# Nanobody mutants against a MazG domain

The target is a bacterial MazG nucleotide pyrophosphohydrolase domain.

Target sequence: MEQLLEKVRLLHIQNDFKNNGGEDKYFRMALLMEELGEICDALTKQKPNFKEEHADLLILLLGNCVAYDIDIIKLTSEKLDRLLKMKARTDGNGHSRLITELEEKE

Starting nanobody, numbered sequentially along the chain: QVKLEESGGGLVQAGGSLRLSCAASGRTFSKRNLGWFRQTPGKERELVAAIAAVEDVTHYADSVKGRFTISRDNAKSTVYLQMNSLKPEDTAVYYCAADRKFGIYAYWGPGTQVTVSS

In silico complex, binder last:
Amino acid sequence: MEQLLEKVRLLHIQNDFKNNGGEDKYFRMALLMEELGEICDALTKQKPNFKEEHADLLILLLGNCVAYDIDIIKLTSEKLDRLLKMKARTDGNGHSRLITELEEKE
Amino acid sequence: QVKLEESGGGLVQAGGSLRLSCAASGRTFSKRNLGWFRQTPGKERELVAAIAAVEDVTHYADSVKGRFTISRDNAKSTVYLQMNSLKPEDTAVYYCAADRKFGIYAYWGPGTQVTVSS
């Protein structure tokens, strides 16, 4: 992950995004929305680039992390640690949902 | 594979207005993020205004905020820059640009001169 962040940082520097609006928060949200749309379009039309469009979305999101000083590795790791402590259980209708270990002990 | 051509440049008095147009040819105009840049001799090109493909989200350089307006017409494959309250400092060659992806501008027009007389 750190090597990807370094490459994304270089991409932002090479294109001068800090000075040309490429790191503007509202503009970058529009870029993310477009890329989600490209993933949906690739799925709906069964395009061969479906998998590559996910990489494009990740590059844009990592761009937010470098532009806005988000420690995404730490934030994501801590969130995943909490999620991994949750356990799914089946309700009375056979549906699964995530619950915390505390809920399960009750 | 995107061709861009600016028009509407010229000489105008300070305080006046001018509207630049950029006609695009080629596929995918409606999916492009578009921008207007300007350049004076001896300086690097600077962003003036950008408009995203999604929801027409805009960004402006501080020096033009409130005076310039970027807009797009996807049916005509055209992007516009309305320039009001022009100042001599706005004198430059103005370039239309389109991104390849991610707001990385890879396609450029030949430019149009805007000259603002005092």
């Amino acid at each position: 992950m750190e090597q990807l962040l370094e490459k994304v940082r270089l991409l932002h520097i090479q294109n001068d995004f800090k000075n040309n609006g490429g790191e503007d928060k509202y503009f970058r949200m529009a870029l993310l929305m477009e890329e989600l749309g490209e993933i949906c379009d690739a799925l709906t039309k069964q395009k061969p680039n479906f998998k590559e469009e996910h990489a494009d979305l990740l590059i844009l999101l990592l761009g937010n992390c470098v532009a806005y000083d988000i420690d995404i590795i730490k934030l994501t790791s801590e969130k995943l640690d909490r999620l991994l402590k949750m356990k799914a259980r089946t309700d009375g209708n056979g549906h699964s949902r995530l619950i915390t270990e505390l809920e399960e002990k009750e | 594979q995107v061709k861009l051509e600016e028009s509407g440049g010229g000489l105008v008095q300070a305080g006046g207005s001018l509207r630049l147009s950029c006609a695009a040819s080629g596929r995918t105009f409606s999916k492009r993020n578009l921008g207007w840049f300007r350049q004076t001799p001896g300086k690097e090109r600077e962003l003036v205004a950008a408009i995203a493909a999604v929801e027409d989200v805009t960004h402006y350089a501080d020096s033009v905020k409130g005076r310039f307006t970027i807009s797009r017409d996807n049916a005509k494959s055209t992007v516009y820059l309305q320039m009001n309250s022009l100042k001599p400092e706005d004198t430059a060659v103005y370039y239309c640009a389109a991104d390849r992806k991610f707001g990385i501008y890879a396609y450029w027009g030949p430019g149009t001169q805007v000259t603002v007389s005092s």

All structures and binding outcomes here are computed predictions, not measurements.

## A53S

With A53S in the binder's CDR2, predicted affinity rises over the starting design. Serine, like alanine, only grazes target Glu34, but binder Ala50 now rests against target Phe27. A small shift in the loop may account for the gain. This mutant becomes the reference.

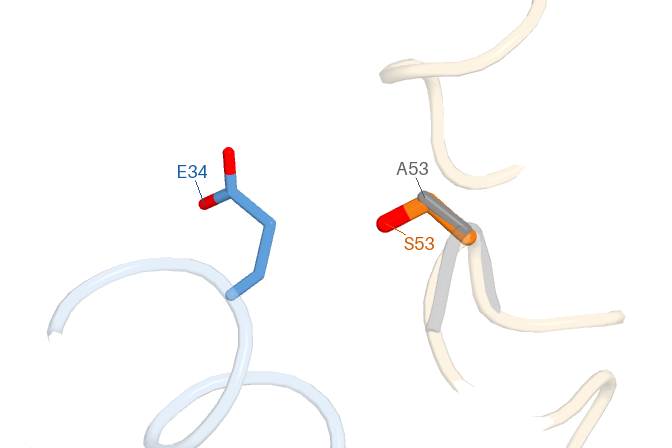
Close-up of A53S near target Glu34, with the old side chain gray, the new one orange and target residues blue. In every panel, a dashed line is a polar contact in that particular model; a bond that most other predictions lack is treated as absent in the text.

## G103Y

Predicted binding after G103Y, in CDR3, is worse than that of the reference. Glycine only brushes target Phe17 and Leu31. Tyrosine lies against target Phe17, Asn20, Gly21, Gly22 and Phe27 and hydrogen-bonds to the Asn20 backbone, while binder Val57 reaches Phe27. These added contacts do not explain the loss, and the change is dropped.

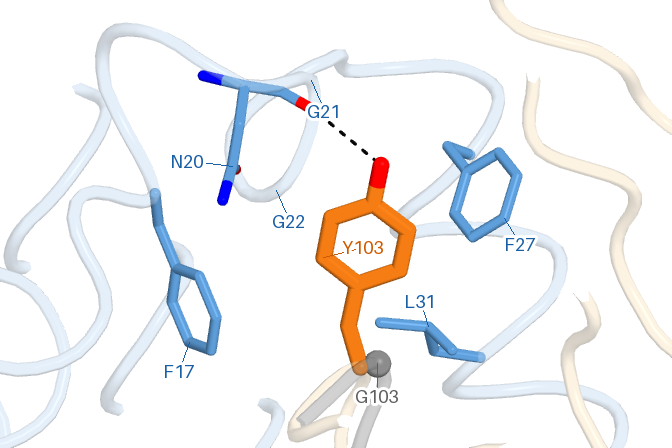
G103Y with target Phe17, Asn20, Gly21, Gly22 and Phe27.

## A52F

Following A52F, the binder is expected to bind far less tightly. Ala52 in CDR2 sits against target Phe27, whereas the mutant cannot be placed reliably on the target. There is probably room for a methyl group here but not for a ring. Alanine stays.

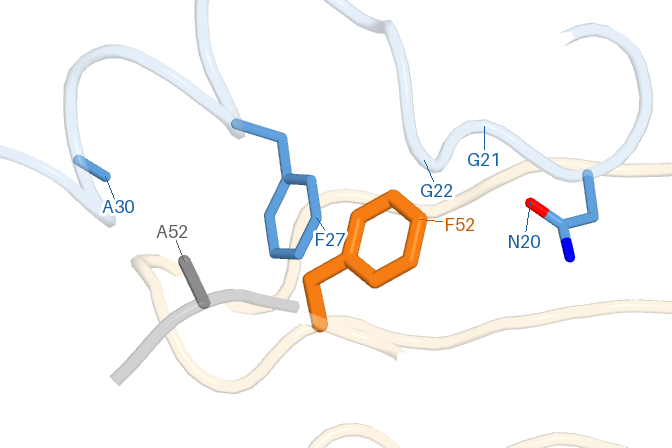
A52F with target Phe27 and Ala30.

## V57I

The V57I mutant is predicted to bind worse. Both side chains touch target Tyr26 and Ala30 from CDR2, but binder Ala50 loses its contact with target Phe27. The extra carbon finds no new partner and may nudge the loop aside, so valine is kept.

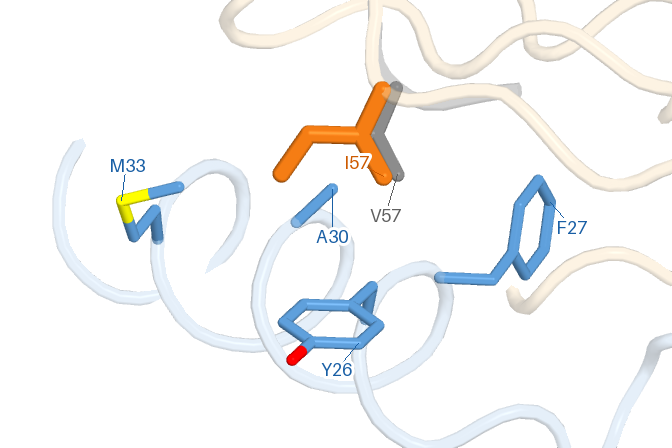
V57I with target Tyr26, Phe27 and Ala30.

## E55L

Putting E55L into CDR2 raises predicted affinity. Glutamate hardly reaches target Met33, while leucine settles against it. A hydrophobic side chain plausibly suits methionine better, and removing a negative charge may help on a helix that also carries target Glu34 and Glu35. The reference now holds A53S and E55L.

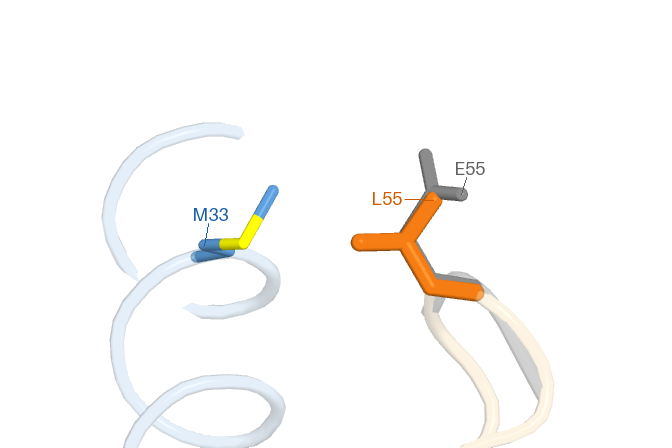
E55L with target Met33.

## I104L

After I104L, in CDR3, modelled binding is weaker than the reference's. Leucine meets the same target residues as isoleucine: Leu11, Asn15 and Phe17. The contacts offer no explanation, though moving the side chain's branch point could spoil the fit. Isoleucine stays.

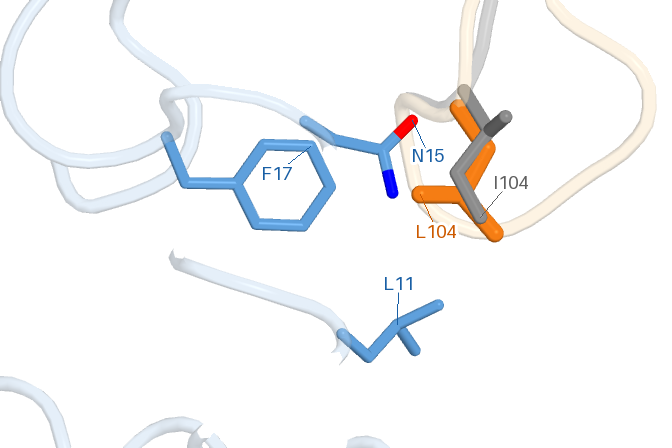
I104L with target Leu11, Asn15 and Phe17.

## G103Y with Leu55 present

Following G103Y on this reference, the binder is expected to bind more tightly. Tyrosine again replaces glycine's faint contacts, covering target Phe17, Asn20, Gly21, Gly22 and Phe27 and hydrogen-bonding to the Asn20 backbone. Binder Val57 gains target Phe27, while binder Lys101 loses its close fit against target Asp56 but keeps the salt bridge.

An aromatic ring suits the two phenylalanines, yet these same contacts accompanied a loss earlier. The backgrounds differ only by E55L, so the benefit may depend on Leu55 or reflect variability in the prediction. G103Y joins the reference.

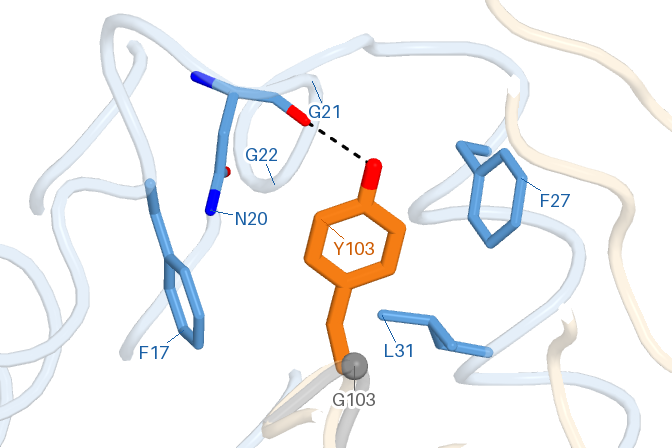
G103Y with target Phe17, Asn20, Gly21, Gly22 and Phe27.

## A106D

The A106D mutant is predicted to bind about as well as the reference. Neither residue at this CDR3 position makes lasting contact with the target. Binder Lys101 regains a salt bridge to target Glu35 and its fit against Asp56, with no evident benefit. The change is not kept.

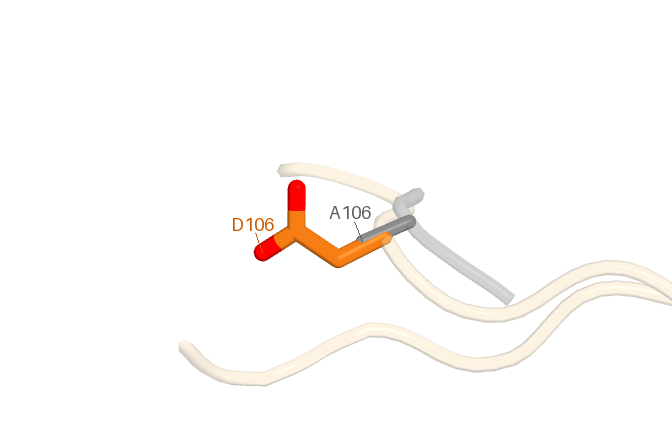
A106D, with no target residue close enough to draw.

## Y103R

With Y103R in the binder, predicted affinity falls sharply. Arginine still touches target Phe17, Gly21, Gly22 and Phe27, and hydrogen-bonds to the Gly21 backbone as well as that of Asn20. However, it no longer lies against Asn20, and binder Ile104 loses target Asn15. A flexible, charged chain seems a poor substitute for a ring here, so tyrosine stays.

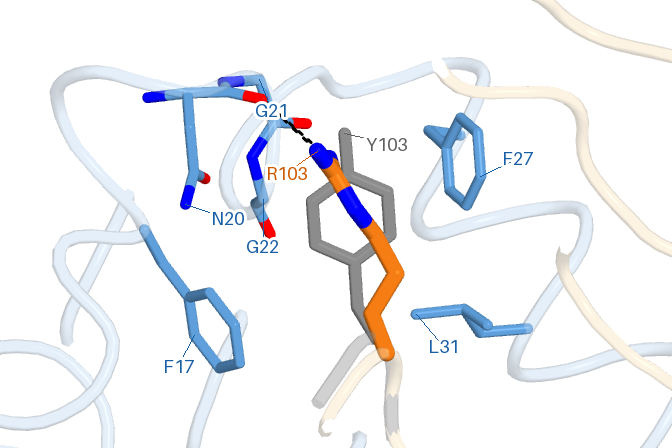
Y103R with target Phe17, Asn20, Gly21, Gly22 and Phe27.

## D99E

Computed binding after D99E is worse than that of the reference. Asp99 in CDR3 has no stable target contact, and glutamate just skims target Leu31, a poor partner for a carboxylate. Binder Lys101 recovers its Glu35 bridge and Asp56 fit, but binder Val54 loses target Glu34. The longer side chain may disturb the loops, and it is dropped.

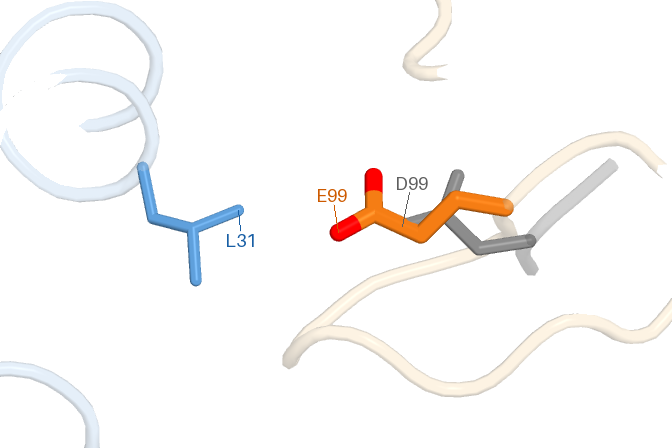
D99E with target Leu31.

## V57R

Following V57R, the binder is expected to bind much less tightly. Arginine keeps valine's target partners, Tyr26, Phe27 and Ala30. Binder His59 gains contact with target Asn20 and a hydrogen bond to the Gly21 backbone, but binder Asn33 in CDR1 loses target Phe27. Taken with V57I, this suggests a site best filled by something compact and nonpolar. Valine stays.

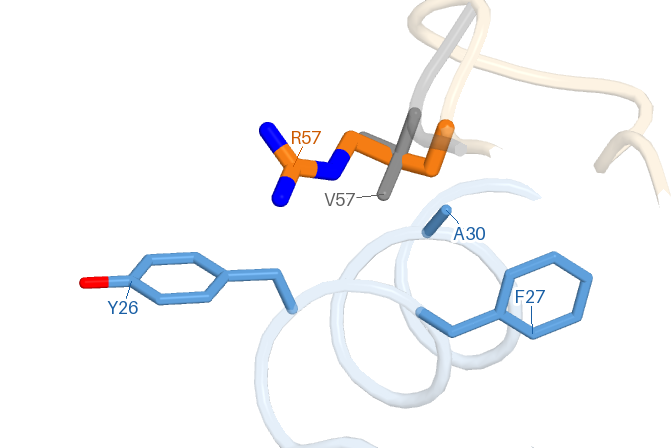
V57R with target Tyr26, Phe27 and Ala30.

## H59S

The H59S mutant is predicted to bind far worse. His59 in CDR2 rests on target Gly21 and Asp24 and hydrogen-bonds to Asp24. With serine, no dependable binding arrangement emerges, probably because it is too short to do either job. Histidine is retained.

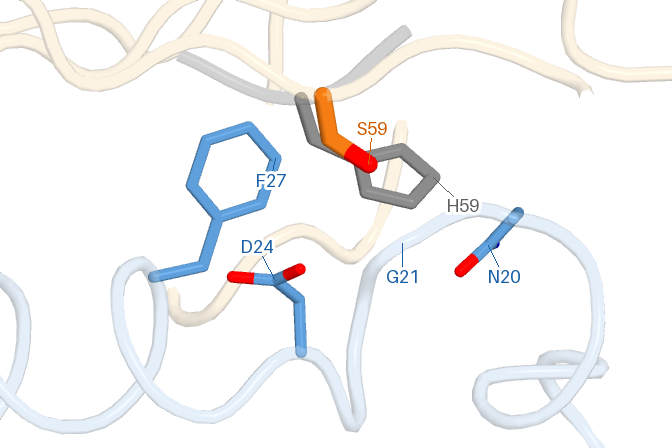
H59S with target Asn20, Gly21 and Asp24.

## I51L

Putting I51L into CDR2 lowers predicted affinity steeply. Either residue only brushes target Phe27, but other contacts shift. Binder Asn33 loses target Phe27 and binder Ile104 loses Phe17, while binder His59 gains Asn20 and binder Lys101 recovers its Glu35 and Asp56 contacts. Ile51 may support the binding surface from beneath, and it stays.

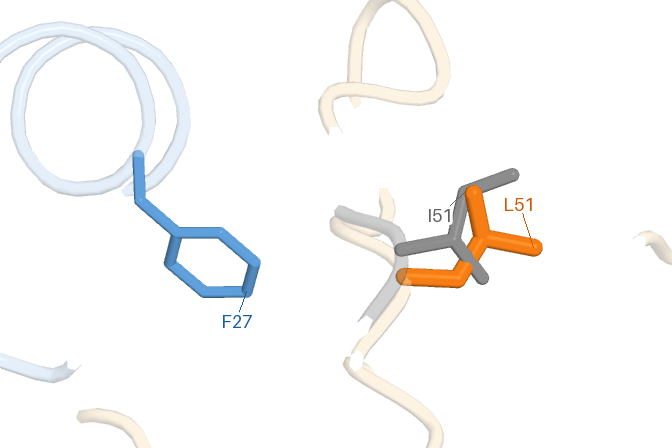
I51L with target Phe27.

## I104L with Tyr103 present

After I104L on this reference, modelled binding is far poorer. Isoleucine here contacts target Asn15 and Phe17, while the leucine mutant yields no trustworthy complex. Leucine has now lost on both backgrounds, which suggests that isoleucine's shape matters beyond its hydrophobicity. The reference is unchanged.

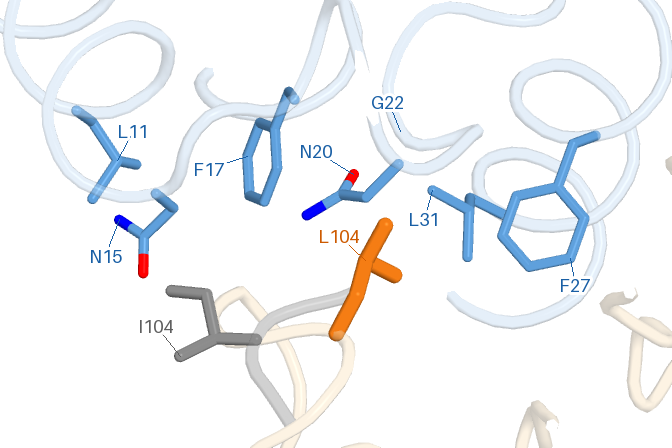
I104L with target Leu11, Asn15 and Phe17.

## T58W

Following T58W, the binder is expected to hold the target much more weakly. Thr58 in CDR2 grazes target Phe27, and tryptophan makes no persistent target contact. Binder Lys101 regains its Glu35 and Asp56 contacts, but binder Val54 loses target Met33. The bulky ring may distort CDR2, so threonine stays.

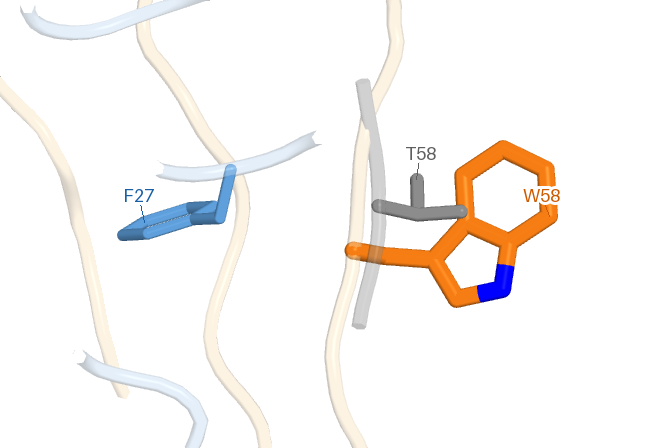
T58W with target Phe27.

## K101D

The K101D mutant is predicted to bind worse. Lys101 in CDR3 forms salt bridges with target Glu53 and Asp56, whereas aspartate has no lasting partner. A short, negative side chain cannot replace those bridges and is probably repelled by this acidic patch. Lysine is kept.

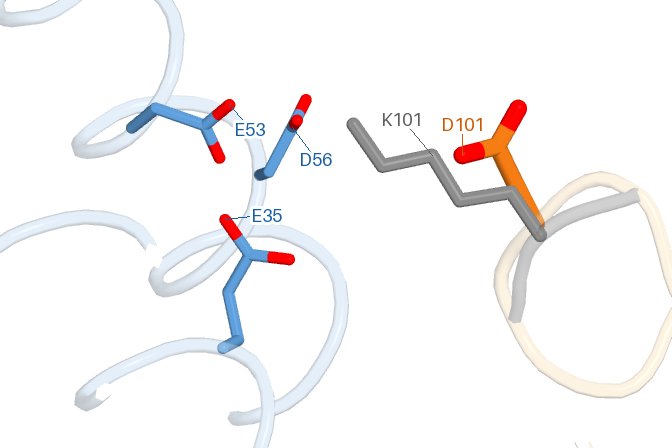
K101D with target Glu35, Glu53 and Asp56.

## F102D

With F102D in CDR3, predicted affinity drops sharply. Phenylalanine lies against target Asp56, Ile59 and Leu60. Aspartate keeps only Leu60 and brings its negative charge close to target Glu34 and Glu35. Binder Ile104 also loses target Phe17, although binder Lys101 recovers its Glu35 and Asp56 contacts. Lost hydrophobic burial and charge repulsion probably both contribute, and the change is dropped.

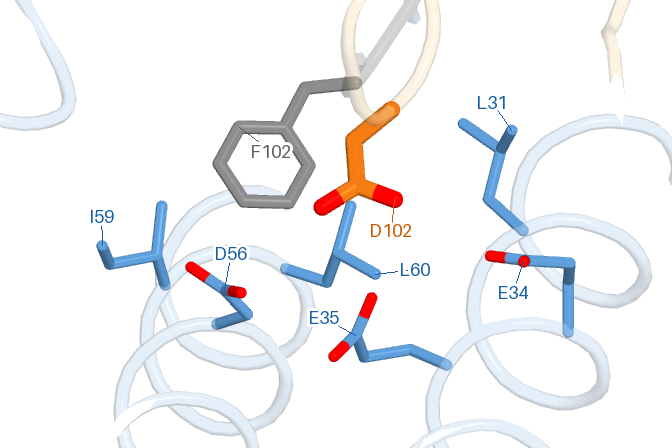
F102D with target Glu34, Glu35, Asp56, Ile59 and Leu60.

## The final design

The best design carries A53S, E55L and G103Y. It is predicted to bind far better than the starting nanobody, with moderate confidence in the modelled interface.

Final sequence: QVKLEESGGGLVQAGGSLRLSCAASGRTFSKRNLGWFRQTPGKERELVAAIASVLDVTHYADSVKGRFTISRDNAKSTVYLQMNSLKPEDTAVYYCAADRKFYIYAYWGPGTQVTVSS

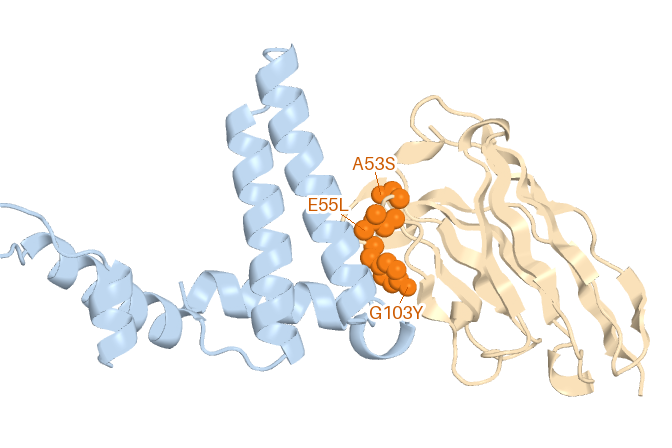
The whole final complex, with the target pale blue, the binder pale orange and side chains that differ from the start as orange spheres.

## What this target wants

The predictions favor a close, largely nonpolar fit around target Phe27, which binder Asn33, Ala50, Ala52, Val57 and Tyr103 all touch. Position 52 does best small and position 57 compact. Nearby, Val54 and Leu55 cover target Met33, and serine is preferred to alanine at 53. His59 supplies reach and a hydrogen bond to target Asp24.

In CDR3, the predictions favor a positive charge at 101 for target Glu53 and Asp56, a large hydrophobic residue at 102 for Ile59 and Leu60, and isoleucine at 104 for Asn15 and Phe17. Tyrosine is preferred at 103, though it helps only on the background containing Leu55. Binder Lys31 bridges to target Glu38 and framework Leu47 touches target Asn20, but neither position is tested.

The changes to avoid, by these predictions, are aspartate at 101 or 102, arginine at 57 or 103, bulky rings at 52 or 58, and shortening His59. Even conservative swaps at 51, 57, 99 and 104 lower predicted affinity. An added contact is no guarantee either: the salt bridge from binder Lys101 to target Glu35 returns in several mutants, and none improves on the reference.